# Designing a minibinder for a phasin domain-containing protein

The target is a phasin domain-containing protein from Candidatus Magasanikbacteria.

Target sequence: MPNNLSYLYKNILPSLGLRDLPTDKQEQMLLKIGDIIFKRVLIRAIDSMSEAAKIEYEKLLKTKDADAGAALDFFRAKLPNFDQLVADEVAGFKKEAAEIMAQVKPATA

Starting binder: MSELSVDSFADQLLAGAEERLRRRLRRRARRLAAKAKAKGGNGEEAREEIEVNERLLRASIALSPEMAIYVLQALANQ

Co-folded model of the target and the binder:
Amino acid sequence: MPNNLSYLYKNILPSLGLRDLPTDKQEQMLLKIGDIIFKRVLIRAIDSMSEAAKIEYEKLLKTKDADAGAALDFFRAKLPNFDQLVADEVAGFKKEAAEIMAQVKPATA
Amino acid sequence: MSELSVDSFADQLLAGAEERLRRRLRRRARRLAAKAKAKGGNGEEAREEIEVNERLLRASIALSPEMAIYVLQALANQ
């Protein structure tokens, strides 16, 4: 991982209309965006699991070595559409941001 | 866009995204309840399935921000 999120903001924030935010706000905004999209992915990932997969997943989460990497590996191994879920939620967020942008006019000057 | 307008837009974007997440959670709750009715006609099995799903979601949300970074990397590539 890079030592901060600067490379990510070059590709994300312009497409969301946030290119002109101060750098410290850009990083905080990216982390908040990631958190929201992450929760959307989790909802769909967990809801798409078979009962057997949920039992396996809960056992994984109870180990002392459980972390985000282990959970991601589990999702990729057990959910054949996991990468598509991530891509779908990312695309959906971009669409939602564009809709919000269209509602917020620069009439507040 | 002015600097003030960009800050206001950023706040509105996050507020809107959080509202849409809440809406998705409500829709999910309705969907789980409907699925449980279709399966058993018995509320007990439906509650158990919902409880397992909620327990797993809560535990997953508690995981480190590394999953958030993974999603951000996917976002940057679109």
């Amino acid at each position: 991982m890079p030592n901060n999120l600067s490379y990510l903001y070059k590709n994300i924030l312009p497409s969301l209309g946030l290119r002109d935010l101060p750098t410290d706000k850009q990083e905080q905004m990216l982390l908040k965006i990631g958190d929201i999209i992450f929760k959307r992915v989790l909802i769909r990932a967990i809801d798409s699991m078979s009962e057997a997969a949920k039992i396996e997943y809960e056992k994984l989460l109870k180990t002392k070595d459980a972390d985000a990497g282990a959970a991601l590996d589990f999702f990729r191994a057990k959910l054949p559409n996991f990468d598509q879920l991530v891509a779908d939620e990312v695309a959906g967020f971009k669409k939602e941001a564009a809709e919000i942008m269209a509602q917020v006019k620069p009439a507040t000057a | 866009m002015s600097e003030l307008s960009v800050d206001s837009f950023a706040d509105q974007l996050l507020a809107g995204a959080e509202e849409r997440l809440r809406r998705r959670l409500r829709r999910r709750a309705r969907r789980l309840a409907a699925k449980a009715k279709a399966k058993g006609g018995n509320g007990e099995e439906a509650r158990e399935e919902i409880e397992v799903n909620e327990r797993l979601l809560r535990a997953s949300i508690a995981l480190s921000p590394e999953m958030a970074i993974y999603v951000l990397q996917a976002l940057a590539n679109q």

All structures and binding effects here are computed predictions, not experimental measurements.

## Step 1: glutamine 12 to arginine, isoleucine 61 to valine

Problem: Summarise the predicted binding consequence of these mutations.

Solution: Essentially unaltered binding is predicted. Binder position 12, in helix 1, still only grazes target Ile100 and Val104. In helix 2, the smaller valine keeps isoleucine's contact with target Lys39. The starting design remains the incumbent.

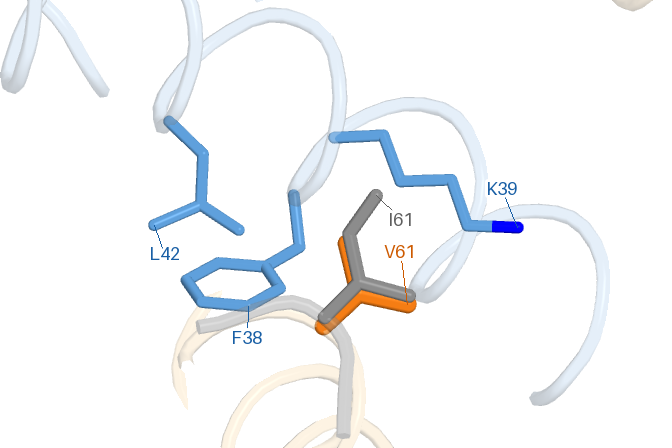
Isoleucine 61 to valine, with the old side chain gray, the new orange, and target Phe38, Lys39 and Leu42 blue. In every panel, a dashed line is a polar contact in that particular model; the text counts only contacts that most of the models share.

## Step 2: alanine 68 to arginine, leucine 75 to phenylalanine

Problem: Does this pair improve binding?

Solution: Yes, an improvement is predicted, and both mutations are kept. In helix 2, arginine extends alanine's contact with target Gly34 to Leu31 and Asp35. Phenylalanine retains target Ile12, Val90 and Lys94 and adds Leu16, Ile37 and Phe93, apparently filling a hydrophobic pocket better. Either mutation could be responsible.

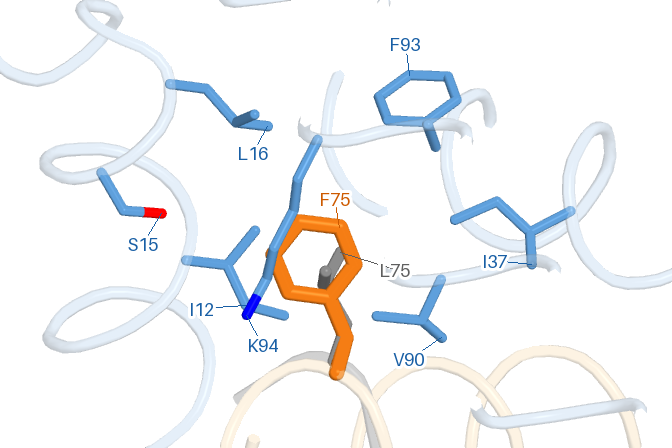
Leucine 75 to phenylalanine among target Ile12, Leu16, Ile37 and Phe93.

## Step 3: aspartate 7 to proline, asparagine 42 to threonine, asparagine 53 to phenylalanine, tyrosine 70 to phenylalanine

Problem: In which direction do these mutations push binding?

Solution: Nowhere; predicted binding stays put, as does the incumbent. Proline loses helix 1's salt bridge to target Lys25, while loop position 42 stays unengaged. In helix 2, binder Phe53 trades a hydrogen bond to target Lys54 for packing against Ile43 and Ile46. Binder Phe70, lacking a hydroxyl, loses hydrogen bonds to target Arg76 and Asp83. Gains and losses may cancel.

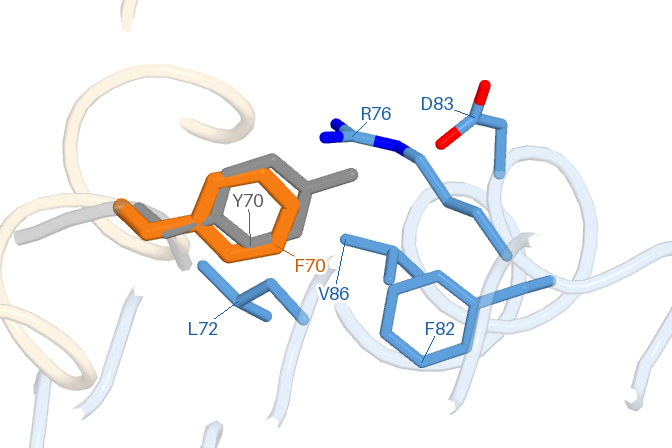
Tyrosine 70 to phenylalanine near target Leu72, Arg76 and Asp83.

## Step 4: valine 71 to phenylalanine

Problem: Is this a favourable change for binding?

Solution: Yes, it is predicted to be favourable, and it joins the incumbent. Valine in helix 2 touches target Ile37 and Phe38. The ring also reaches Val41 and Val86, probably burying more nonpolar surface.

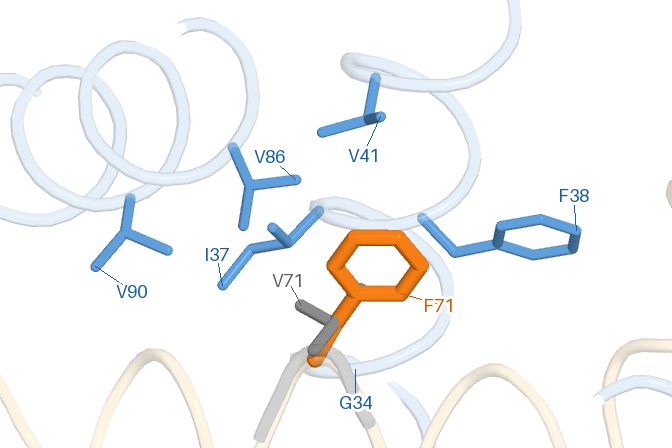
Valine 71 to phenylalanine beside target Ile37, Phe38, Val41 and Val86.

## Step 5: phenylalanine 71 to glycine

Problem: Explain whether this variant gains or loses affinity.

Solution: It loses predicted affinity, so phenylalanine stays. Glycine gives up the ring's packing and scarcely reaches target Ile37. It probably leaves a cavity and may also loosen the helix.

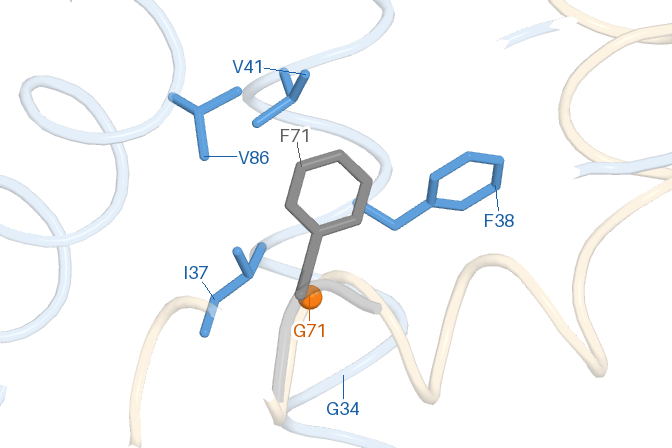
Phenylalanine 71 to glycine near target Ile37, Phe38 and Val41.

## Step 6: serine 60 to lysine

Problem: Summarise this mutation's consequence for binding.

Solution: Greatly reduced binding is predicted, so serine stays. From helix 2, serine nestles against target Leu42 and hydrogen-bonds to Tyr57. Lysine makes no lasting contact and the modelled pose changes, suggesting that a long, charged side chain does not fit.

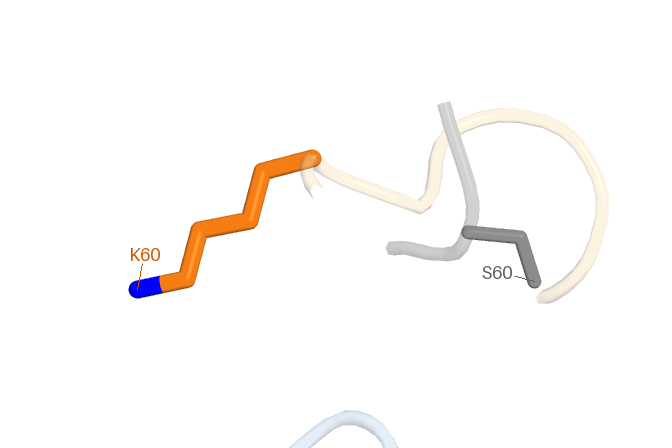
Serine 60 to lysine, with the old binder overlaid on the new pose and no target residue near enough to draw.

## Step 7: leucine 13 to phenylalanine, leucine 63 to glutamine

Problem: Does this pair improve on the incumbent?

Solution: No, a regression is predicted, and both are dropped. In helix 1, phenylalanine gains target Ile33, Phe93 and Met101 but loses Met29. In helix 2, glutamine exchanges packing against target Asp67 for a hydrogen bond to the Leu61 backbone. These contacts do not clearly explain the decline.

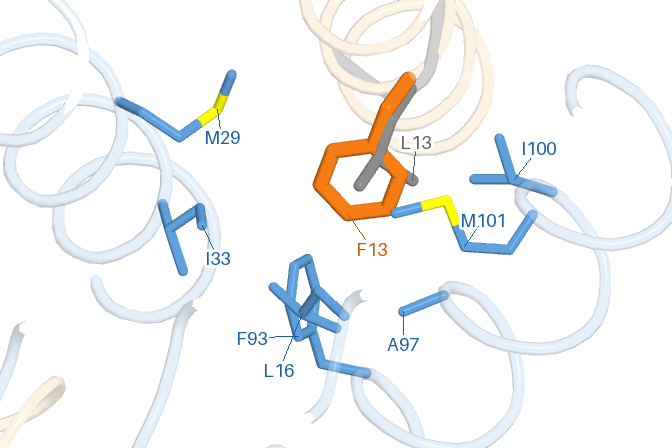
Leucine 13 to phenylalanine among target Met29, Ile33, Phe93 and Met101.

## Step 8: leucine 21 to glutamate, leucine 56 to tyrosine, leucine 63 to phenylalanine, tyrosine 70 to arginine

Problem: Which way do these mutations push binding?

Solution: Sharply downward in the prediction, so none is kept. Glutamate in helix 1 swaps packing against target Lys39 for a salt bridge to Arg40. In helix 2, binder Tyr56 adds a hydrogen bond to the target Lys54 backbone, and binder Phe63 packs more widely. Binder Arg70 loses target Leu72 and Arg76. Repulsion from the latter is plausible, but no mutation is isolated.

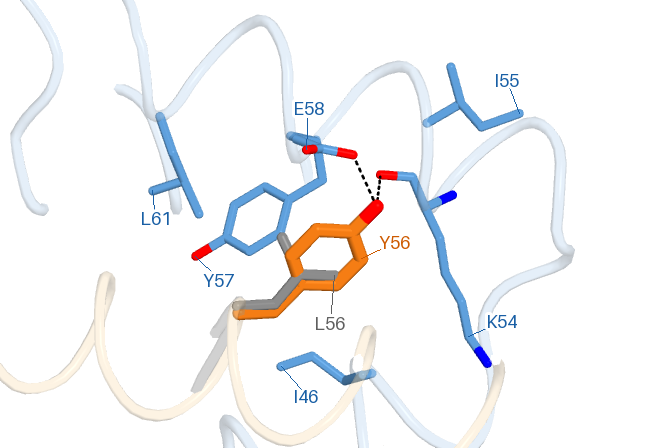
Leucine 56 to tyrosine beside target Ile46, Lys54, Tyr57 and Glu58.

## Step 9: leucine 57 to valine

Problem: Is this mutation favourable for binding?

Solution: It is predicted to be neutral, and the incumbent stands. The shorter helix 2 side chain keeps target Ile46 but loses Leu42, a contact that seems dispensable.

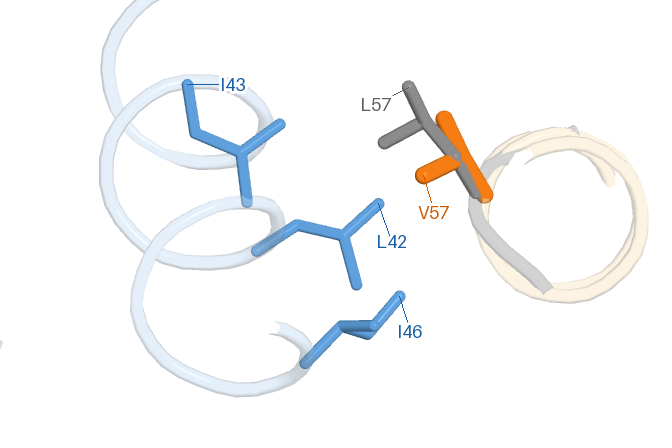
Leucine 57 to valine near target Leu42 and Ile46.

## Step 10: arginine 24 to glutamine, phenylalanine 75 to arginine

Problem: Does this variant gain or lose affinity, and why?

Solution: It loses much predicted affinity and is discarded. Glutamine in helix 1 replaces a like-charge approach to target Arg40 with hydrogen bonding, but forfeits the salt bridge to Glu89. Binder Arg75 leaves the hydrophobic pocket and only brushes target Val86 and Ala87. The vacated pocket is the likelier cause, though the effects are not separated.

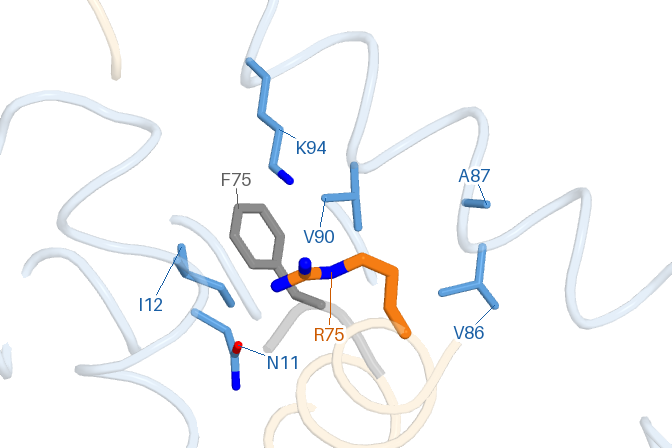
Phenylalanine 75 to arginine near target Ile12, Val86 and Ala87, with the old binder overlaid on the new pose.

## Step 11: arginine 20 to leucine, serine 60 to leucine

Problem: Summarise what this pair does to binding.

Solution: Reduced binding is predicted, and neither is kept. Binder Leu20, in helix 1, loses arginine's salt bridge to target Glu99. Binder Leu60 adds packing against target Ile46 and Phe75 but cannot hydrogen-bond to Tyr57. Either lost polar interaction could matter.

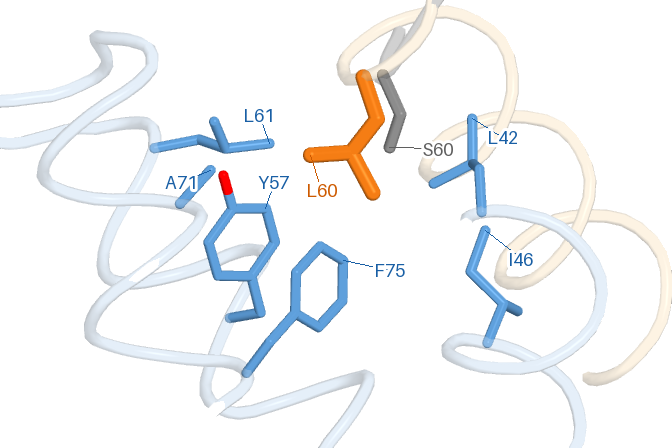
Serine 60 to leucine among target Leu42, Ile46, Tyr57 and Phe75.

## Step 12: glutamate 18 to tryptophan

Problem: Does this mutation represent an improvement?

Solution: No, predicted binding regresses, so glutamate stays. Tryptophan in helix 1 retains target Ile36 and adds Lys39, while binder Asp11 loses its salt bridge to target Lys25. Removing negative charge near the target's lysines may cost more than the ring contributes.

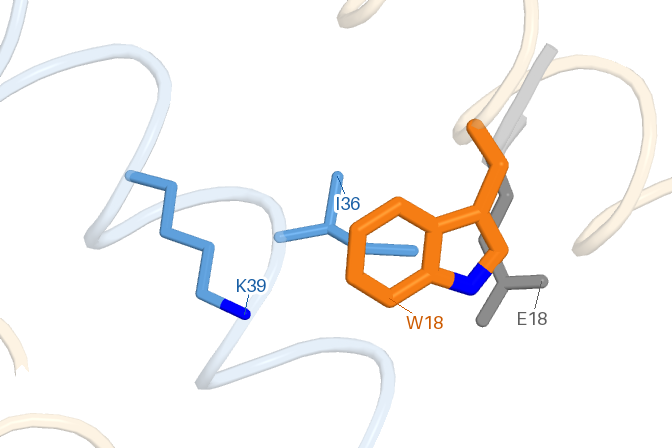
Glutamate 18 to tryptophan beside target Ile36 and Lys39.

## Step 13: serine 5 to threonine, leucine 25 to phenylalanine, arginine 68 to threonine, phenylalanine 71 to valine

Problem: In which direction does binding move?

Solution: Downward, by prediction, so the incumbent stands. In helix 1, position 5 remains unengaged and position 25 still touches target Ile43. Binder Thr68 loses arginine's salt bridge to target Asp35, and binder Val71 loses target Val41 and Val86. The latter reverses step 4 and probably contributes.

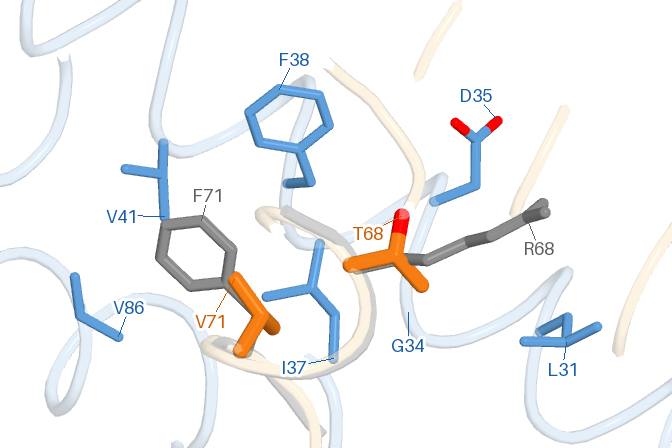
Phenylalanine 71 to valine and arginine 68 to threonine near target Asp35, Phe38, Val41 and Val86.

## Step 14: valine 6 to phenylalanine, aspartate 7 to isoleucine, arginine 28 to lysine, alanine 59 to glutamine

Problem: Are these mutations favourable for binding?

Solution: Yes, the prediction is favourable, and all are carried forward. In helix 1, phenylalanine adds target Asp20 to valine's Leu18 and Leu21 contacts. Isoleucine packs against target Pro22 and Lys25, which aspartate only skims in the incumbent. Lysine preserves the salt bridge to target Asp47. In helix 2, glutamine hydrogen-bonds to target Glu58, beyond alanine's reach. The credit cannot be apportioned.

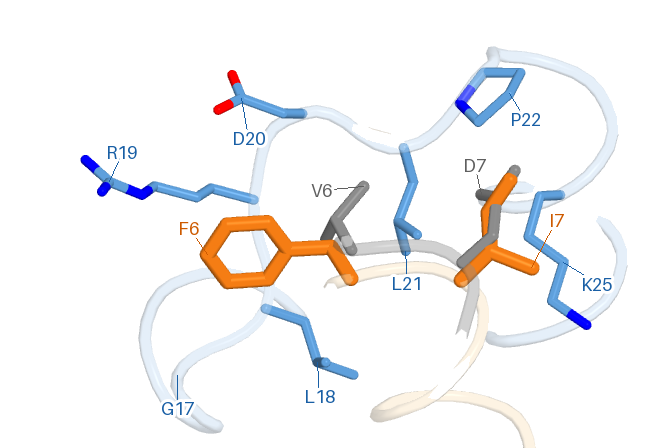
Valine 6 to phenylalanine and aspartate 7 to isoleucine near target Leu18, Asp20, Leu21, Pro22 and Lys25.

## Step 15: valine 52 to aspartate

Problem: Explain whether affinity is gained or lost.

Solution: Neither; predicted affinity is roughly conserved, and valine stays. Aspartate in helix 2 gives up packing against target Lys54 and approaches the like-charged Glu51. The site may be exposed enough to tolerate this.

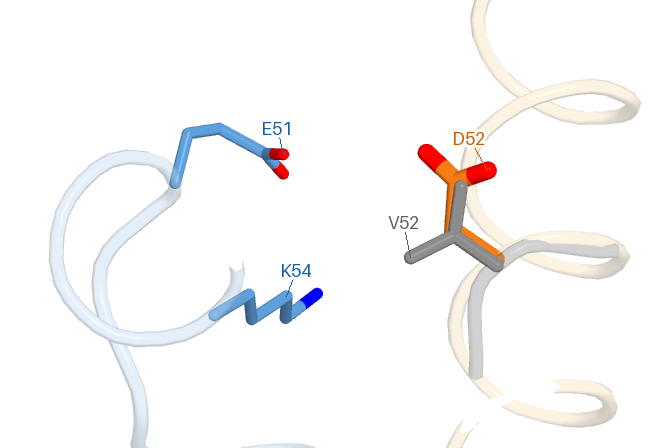
Valine 52 to aspartate near target Glu51 and Lys54.

## Step 16: leucine 25 to isoleucine, methionine 67 to valine

Problem: Summarise the binding consequence of this pair.

Solution: Reduced binding is predicted, and both are dropped. Isoleucine still touches target Ile43, and valine in helix 2 still touches target Phe38, Ala68 and Leu72. Those contacts offer no explanation, although neighbouring binder Glu66 loses its hydrogen bond to the target Ala68 backbone. Beta-branched side chains may also suit these helices less well.

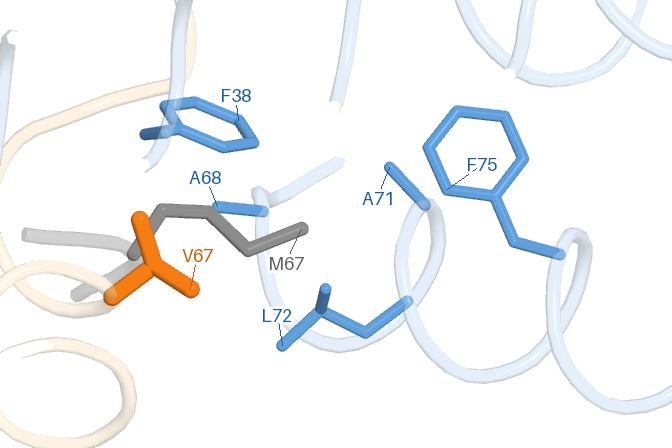
Methionine 67 to valine beside target Phe38, Ala68 and Leu72.

## Step 17: isoleucine 7 to valine

Problem: Does this mutation improve binding?

Solution: No; predicted binding is neither better nor worse, so isoleucine stays. Valine keeps target Pro22 but loses Lys25, apparently at little cost.

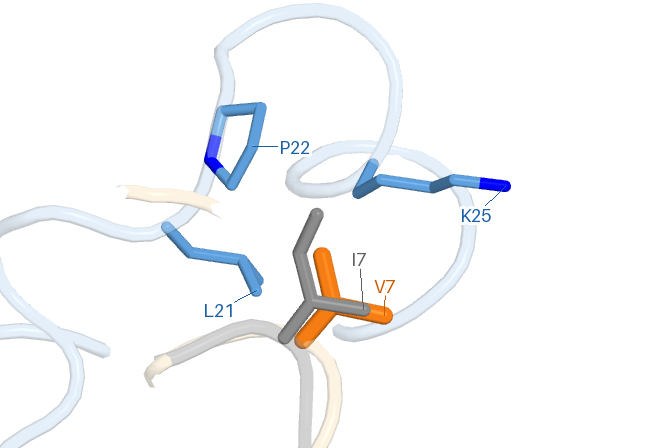
Isoleucine 7 to valine near target Pro22 and Lys25.

## What this target wants

The best design combines the mutations of steps 2, 4 and 14. It has a confidently modelled interface and is predicted to bind far better than the starting design.

Final binder: MSELSFISFADQLLAGAEERLRRRLRRKARRLAAKAKAKGGNGEEAREEIEVNERLLRQSIALSPEMRIYFLQAFANQ

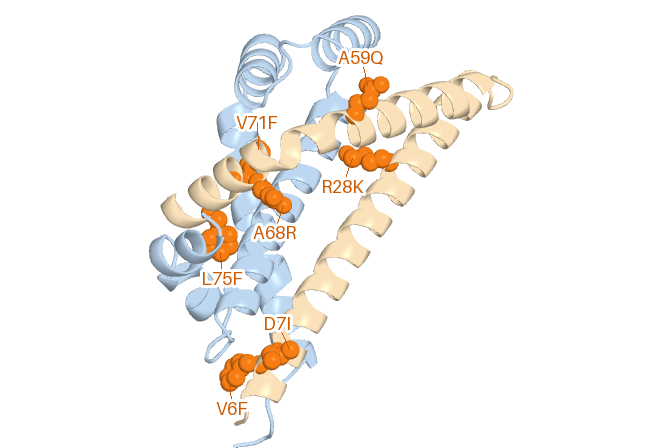
The final complex, with the target pale blue, the binder pale orange and the changed side chains as orange spheres.

The predictions favour aromatic side chains on helix 2: binder Phe71 against target Ile37, Phe38, Val41 and Val86, and binder Phe75 in the pocket around target Ile12, Leu16 and Phe93. The evidence is cleanest for position 71. They also favour small, polar binder Ser60 beside target Tyr57, and a positive charge at position 68 facing target Asp35.

On helix 1, the preferred design has nonpolar residues at positions 6 and 7 against the target loop from Leu18 to Pro22. It keeps binder Leu13 against target Met29, and basic residues at 20, 24 and 28 paired with target acids. Binder positions 7, 52 and 57 tolerate some variation.

The predictions argue against shrinking position 71, lysine at 60, tryptophan at 18 and, less certainly, arginine at 70 or 75. Added bulk appears to help where nonpolar space awaits it, but extra contacts alone do not ensure better predicted binding.